The target is a carph-isopro domain-containing protein from an unclassified Bradyrhizobium.

Target sequence: MVQTSVPDMITSDSLIDALGGTKFVAAKLGVSPSTVSCWRERGIPSARWLAIVELASELGVEGVTLDALARLGGRA

Starting nanobody binder, numbered sequentially along the chain: QVQLQESGGGLVQAGGSLRLSCAASGGTIRRYNMAWFRQAPGKAREFAAGIAAFNGSTDYEDSVKGRFTISRDNAKNTMYLQMNSLKPEDTAVYYCAAVLSILTTGLDREERYKYWGKGTQVTVSS

Co-folded model of the target and the binder:
């Protein structure tokens, strides 16, 4: 087993950064920056997961799937 | 859309050191998994070192582990490969590569990288 990395630590905070940051994600999803800032701490609502996957696909961000979002633990 | 330009290659004696740079434009490297691949004459391109965007974790091919160090400087939008204790078998064209990704494993999977530099020649004489 090759152990060359920290354990997989994807969080809502890290995901928002990977998608381009709070202001960018907010603009793309039509929500306020404060809403997206809340997501960093509390998780992304499950109602938003498909939009997040679509944004990631548009941006070419590898690894953002509904399964990955479910593993983060979203909000209802 | 990110463009990558390698530099820092050259001729060095065995046991010497070089630092390769991969300057990026058109994208912020903080968001990209990045790696160095190398191709010796007449051989397939092979993984040398990689760094994950998401958590900064690194991976190295066994033959370079302990001798090469990958790093990045987000302020300069540049990735580096510090190569110490160079051996003649390290002679190759070195390529930097990048992909937007949240994955932290599989950094050695060449097919995952979408953006590539033109390469820089490293020649290690004995």

All structures and outcomes here come from computational prediction, not from laboratory measurement.

## Mutant 1: F54->Y

Binder F54, in CDR2, rests against target I10 and S14. Would tyrosine here hold the target more firmly? No, the predicted hold is about the same, so the starting design remains the baseline. Y54 touches target S14 and A18 and hydrogen-bonds to the A18 backbone, which may offset losing I10.

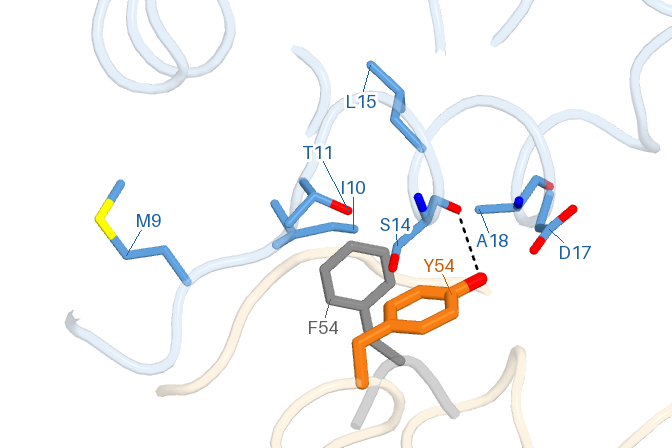
F54->Y near target I10, S14 and A18, with the old side chain gray, the new one orange and target residues blue. Dashes in these pictures mark polar contacts in a single prediction; a bond that most other predictions lack is treated as absent in the text.

## Mutant 2: S101->A

Binder S101, in CDR3, touches and hydrogen-bonds to target E62. Does alanine leave affinity intact? No, predicted affinity drops sharply, and the mutant has no reliable placement on the target. This position may need a small polar side chain.

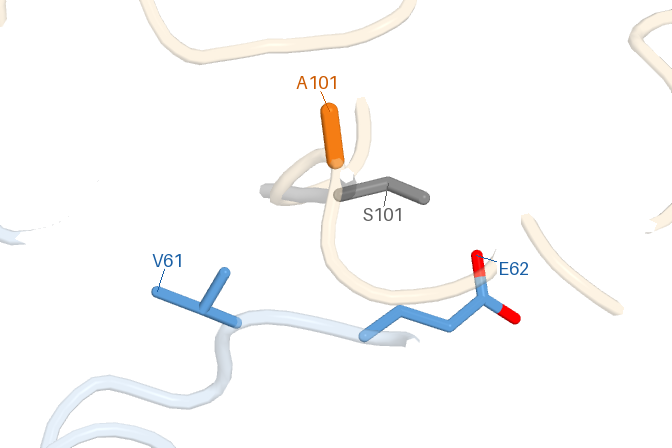
S101->A overlaid on the earlier design's pose, beside target V61 and E62.

## Mutant 3: I102->Y

Binder I102 nestles among target I10, G63 and V64 and shares a backbone hydrogen bond with E62. Would a tyrosine mutant be preferred? No, the baseline is predicted to bind better. The mutant's position is uncertain, but the ring may be too large for this spot.

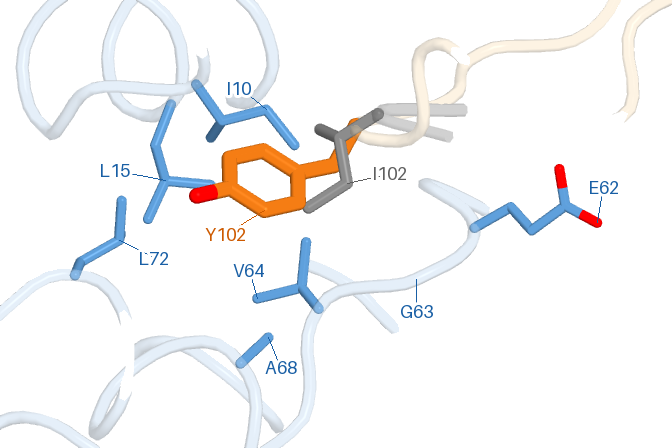
I102->Y among target I10, E62, G63 and V64.

## Mutant 4: S101->R

Could replacing binder S101, a hydrogen-bond partner of target E62, with arginine weaken the interaction? Yes, it is predicted to be far weaker, with no dependable bound structure. A positive charge near glutamate looks attractive, but the long side chain may not fit.

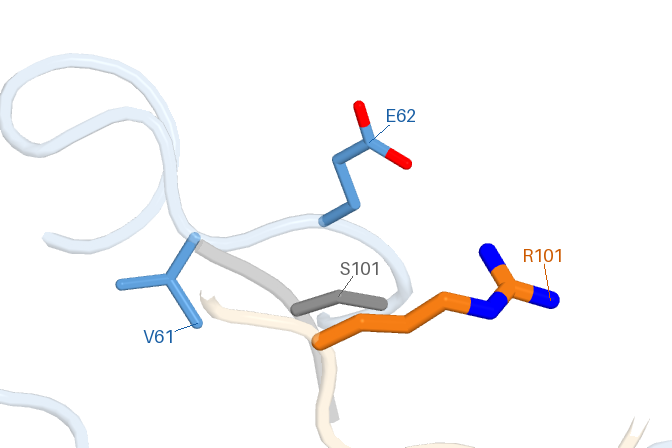
S101->R beside target V61 and E62.

## Mutant 5: R31->A, I102->M, T104->V

Binder R31 hydrogen-bonds to the backbone of target A18, binder I102 sits against target I10, G63 and V64, and binder T104 only grazes target D8. Would these three mutations tighten the hold? No, the modelled hold is looser. With the complex unresolved, no single mutation can be blamed.

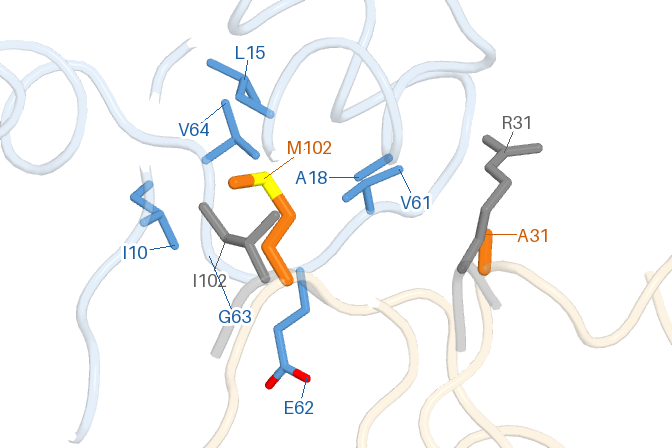
I102->M and R31->A with target I10, A18 and V64.

## Mutant 6: N55->A

Binder N55 makes no lasting contact with the target. Does alanine preserve affinity? Yes, predicted affinity is essentially unchanged, probably because A55 does not engage the target either. The baseline keeps N55.

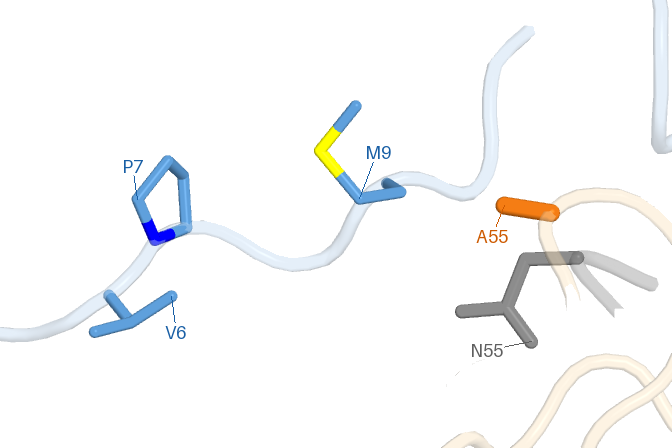
N55->A with target V6, P7 and M9.

## Mutant 7: F54->I, N55->G, L103->V

Binder F54 touches target I10 and S14, binder N55 has no regular partner, and binder L103 meets target E62 and G63. Would this triple mutant be the better choice? No, the prediction favors the baseline. Smaller side chains may cover less surface, but the uncertain structure leaves the cause open.

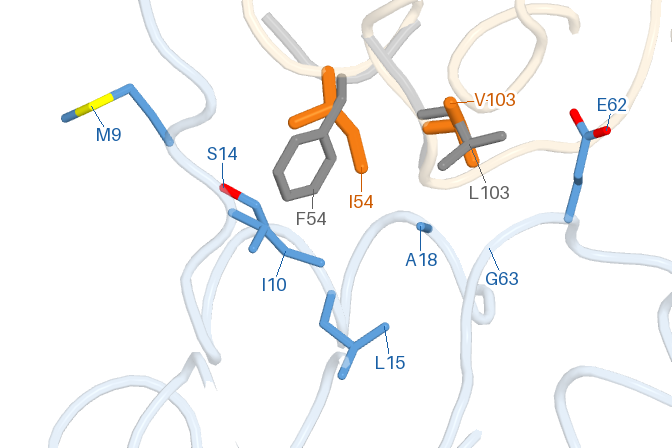
F54->I and L103->V overlaid on the earlier design's pose, near target I10, S14, E62 and G63.

## Mutant 8: F54->Q

Could swapping binder F54, whose ring lies on target I10 and S14, for glutamine weaken binding? That is unlikely: computed binding stays similar, and F54 is retained. Q54 still touches target I10 and adds a hydrogen bond to S14, suggesting that polar contacts can substitute here.

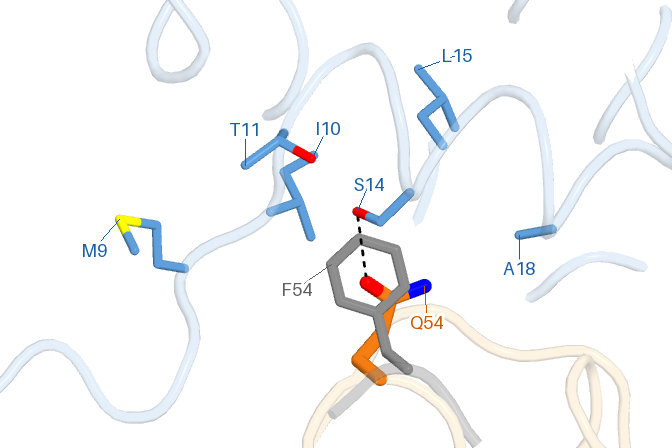
F54->Q near target I10 and S14.

## Mutant 9: S101->D

Binder S101 hydrogen-bonds to target E62. Would aspartate in its place give a firmer grip? Yes, the predicted grip is firmer, and this mutant becomes the baseline.

D101 touches target E62 without the hydrogen bond. Binder I102 and T104 gain backbone-to-backbone hydrogen bonds with target I10 and D8, respectively. Binder L103 moves from target E62 and G63 to M9, and binder R112 stops packing against target E62. Aspartate beside glutamate would ordinarily be unfavorable, so the benefit probably comes from CDR3 settling differently.

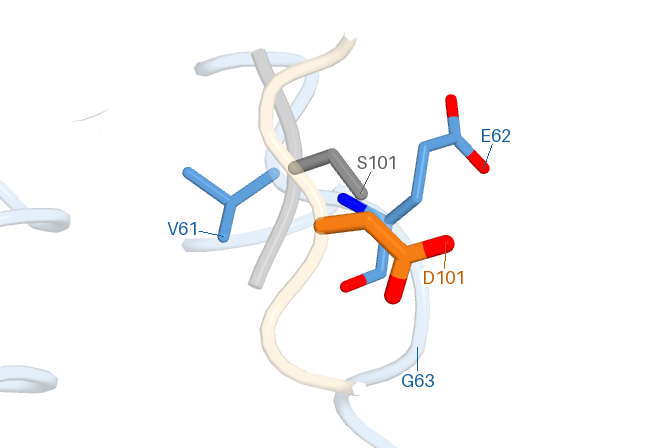
S101->D beside target V61, E62 and G63.

## Mutant 10: L100->P

Binder L100 leans on target V61 and shares a backbone hydrogen bond with E62. Does affinity survive a proline here? No, predicted affinity falls steeply, and no clear binding arrangement emerges. Proline lacks an amide hydrogen and restricts the backbone, so it may disrupt that pairing.

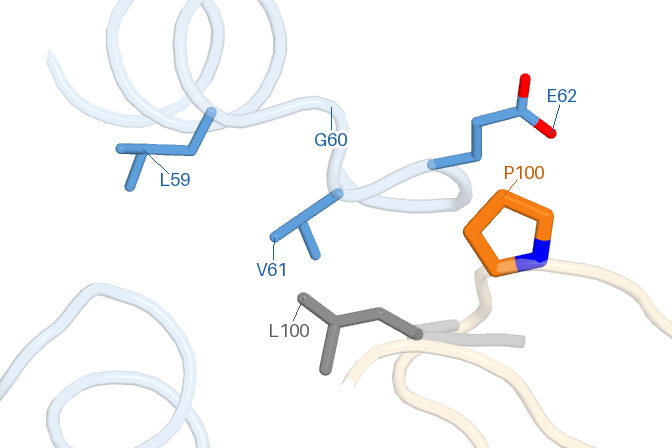
L100->P near target V61 and E62.

## Mutant 11: T105->Y

Binder T105 lies against target D8. Would tyrosine engage the target better? No, the baseline is expected to bind far better. The mutant cannot be placed with confidence, though crowding by the ring is a plausible cause.

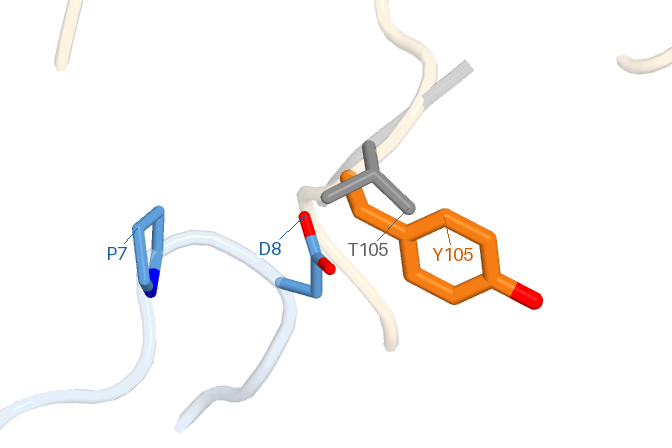
T105->Y beside target P7 and D8.

## Mutant 12: L103->F

Binder L103 now touches target M9. Could phenylalanine weaken the interaction? On the contrary, it is predicted to strengthen it, and F103 joins the baseline. It keeps target M9 and reaches G63 and A68, while binder R31 gains contact with target D17. The broader ring probably covers this nonpolar patch more fully.

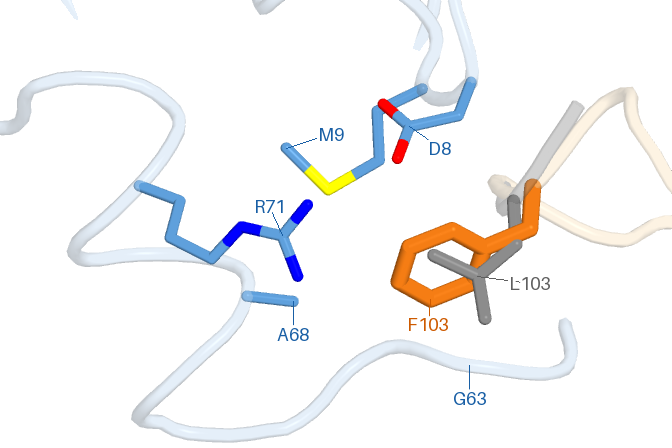
L103->F with target M9, G63 and A68.

## Mutant 13: F54->Y, F103->D, T104->Y

Binder F54 contacts target I10, S14, D17 and A18, binder F103 covers target M9, G63 and A68, and binder T104 pairs backbones with target D8. Would this combination hold on more firmly? No, far less firmly in the prediction, with no trustworthy structure. Charge at 103 or bulk at 104 could contribute, but this mutant cannot separate them.

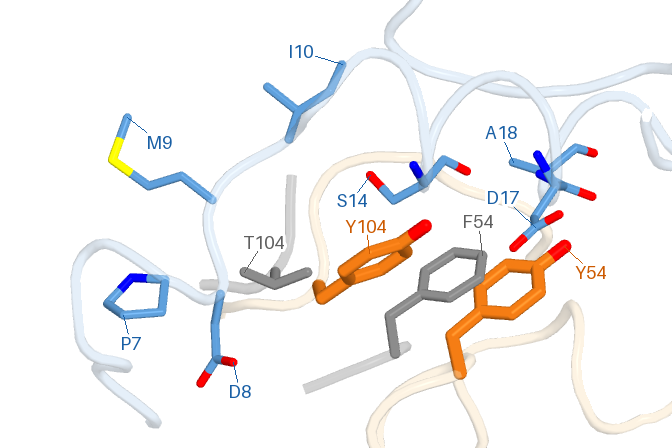
F54->Y and T104->Y near target D8, I10, S14 and A18.

## Mutant 14: T104->Y

Binder T104 hydrogen-bonds to target D8 through their backbones. Does tyrosine alone leave affinity intact? No, computed affinity plunges and the binder's placement becomes uncertain. This mutation is therefore enough for a large loss, perhaps because the ring pushes the backbones apart.

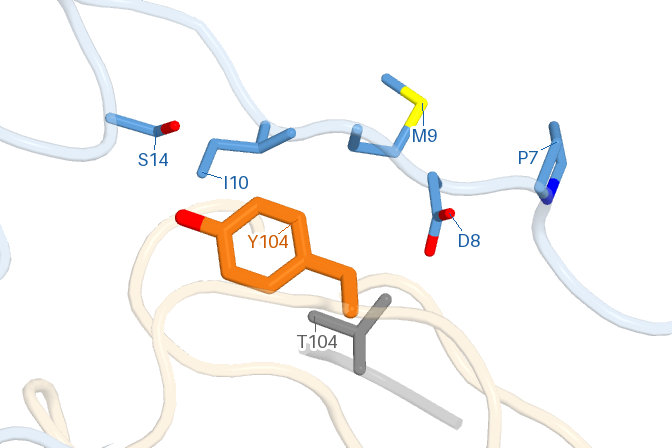
T104->Y beside target D8, M9 and I10.

## Mutant 15: R30->N, L100->V, T104->I

Binder R30, in CDR1, forms a salt bridge with target D17, binder L100 engages target V61 and E62, and binder T104 bonds to the backbone of target D8. Would this mutant be preferred over the baseline? Yes, it is predicted to bind better, and all three mutations carry forward.

N30 loses the salt bridge, V100 keeps leucine's contacts, and I104 retains the backbone bond while adding contact with target M9 and I10. Binder V99 and I102 also gain contacts with target E62 and A68, respectively. The extra nonpolar packing may explain the gain, although no mutation is tested alone.

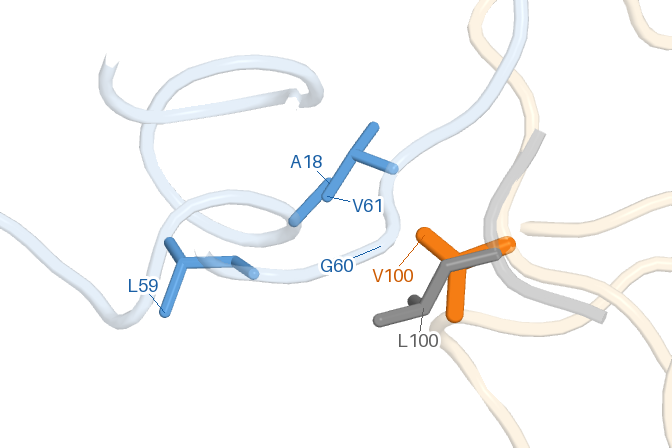
L100->V near target G60 and V61.

## Mutant 16: F54->Q, V100->R, D101->K

Binder F54 sits on target I10, S14, D17 and A18, while binder V100 and D101 lie along target V61 and E62. Could these mutations weaken binding? Yes, the predicted loss is large, and the complex is poorly defined. Two long, positive side chains may disturb CDR3, but their separate effects are unknown.

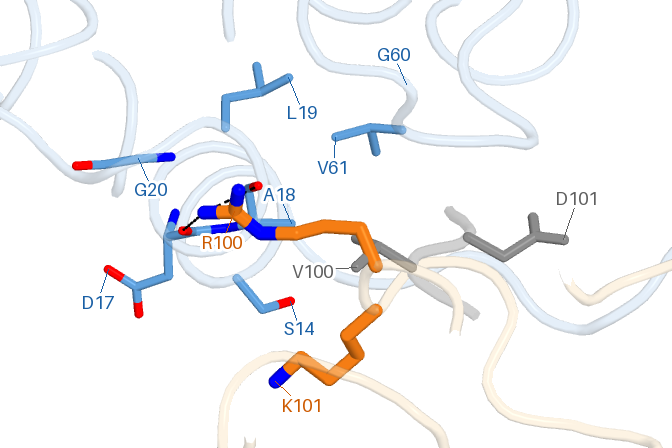
V100->R and D101->K with target A18, G60 and V61.

## Mutant 17: F54->P, I102->Y, T105->I

Binder F54 covers the target surface around S14, binder I102 bridges the backbones of target I10 and E62, and binder T105 touches target P7 and hydrogen-bonds to the D8 backbone. Would changing all three improve the hold? No, the modelled hold is much weaker. There are no reliable contacts to show which mutation is responsible.

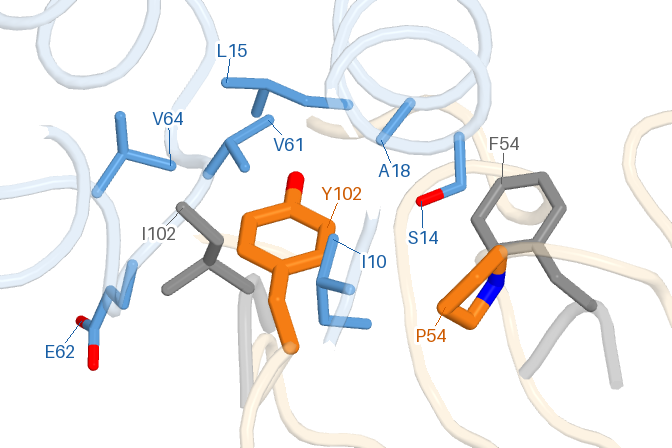
I102->Y and F54->P among target I10, S14, E62 and V64.

## Mutant 18: F103->E

Binder F103 spreads over target P7, M9, G63 and A68. Does glutamate maintain affinity? No, predicted affinity drops. E103 keeps target M9 and forms a salt bridge with R71, but sits near the negatively charged D8. Repulsion and lost packing probably outweigh the new bridge.

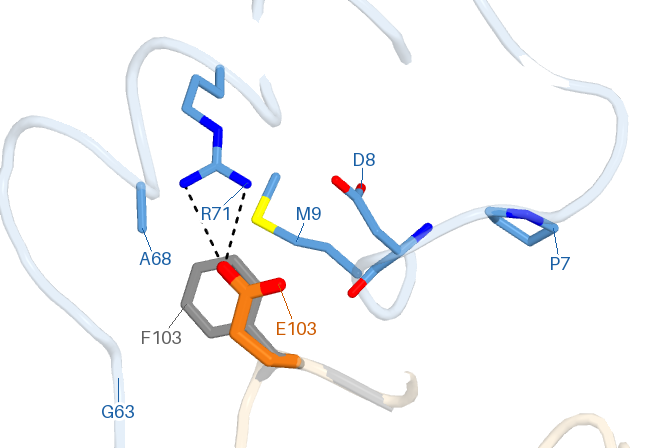
F103->E near target D8, M9 and R71.

## Mutant 19: I102->Y

Binder I102 now contacts target M9, I10, G63, V64 and A68, with backbone bonds to I10 and E62. Would tyrosine be preferred in this setting? No, the baseline is predicted to bind far better, and the mutant finds no convincing fit. As in mutant 3, the space seems to suit isoleucine better than a large ring.

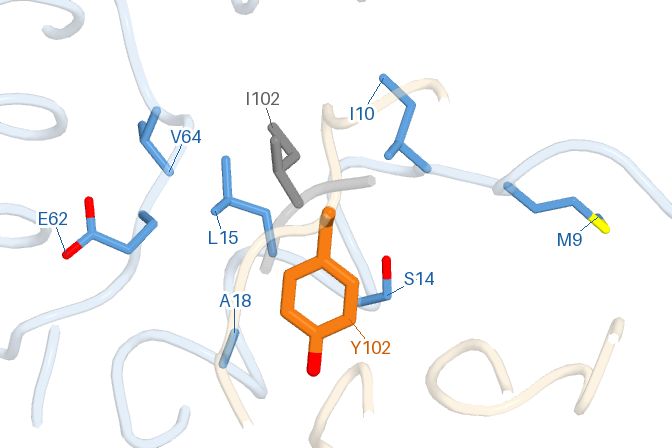
I102->Y among target M9, I10, E62 and V64.

## What the target favors

The best design is mutant 15, which carries R30->N, L100->V, S101->D, L103->F and T104->I. It is predicted to bind far better than the starting design, with a confidently modelled interface.

Final sequence: QVQLQESGGGLVQAGGSLRLSCAASGGTINRYNMAWFRQAPGKAREFAAGIAAFNGSTDYEDSVKGRFTISRDNAKNTMYLQMNSLKPEDTAVYYCAAVVDIFITGLDREERYKYWGKGTQVTVSS

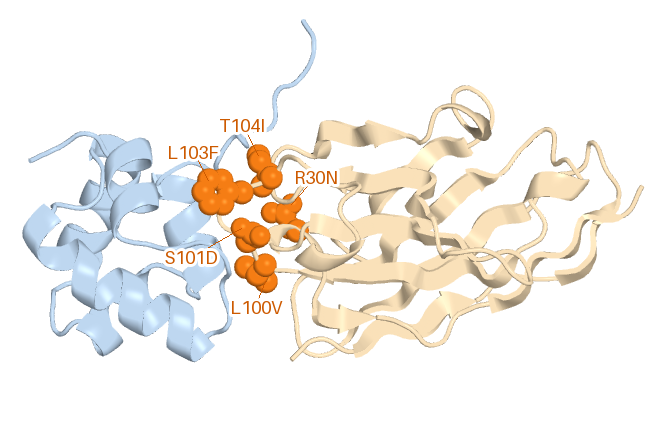
The final complex, with the target pale blue, the binder pale orange and side chains that differ from the start as orange spheres.

The predictions favor an interface carried by binder residues 100 to 105, with V100, I102 and I104 pairing their backbones with target E62, I10 and D8. They favor branched aliphatic side chains at those three positions, aspartate at 101, phenylalanine at 103 over target M9 and A68, and threonine at 105. Outside CDR3, binder R31 contacts target D17 and binder F54 lies around target S14. In the starting design, position 54 also tolerates tyrosine or glutamine, and 55 tolerates alanine.

The predictions argue against proline at binder position 100, alanine or arginine at 101, negative charge at 103, and tyrosine at 102, 104 or 105. Overall, backbone pairing and well-fitted nonpolar side chains appear to matter more here than matching opposite charges.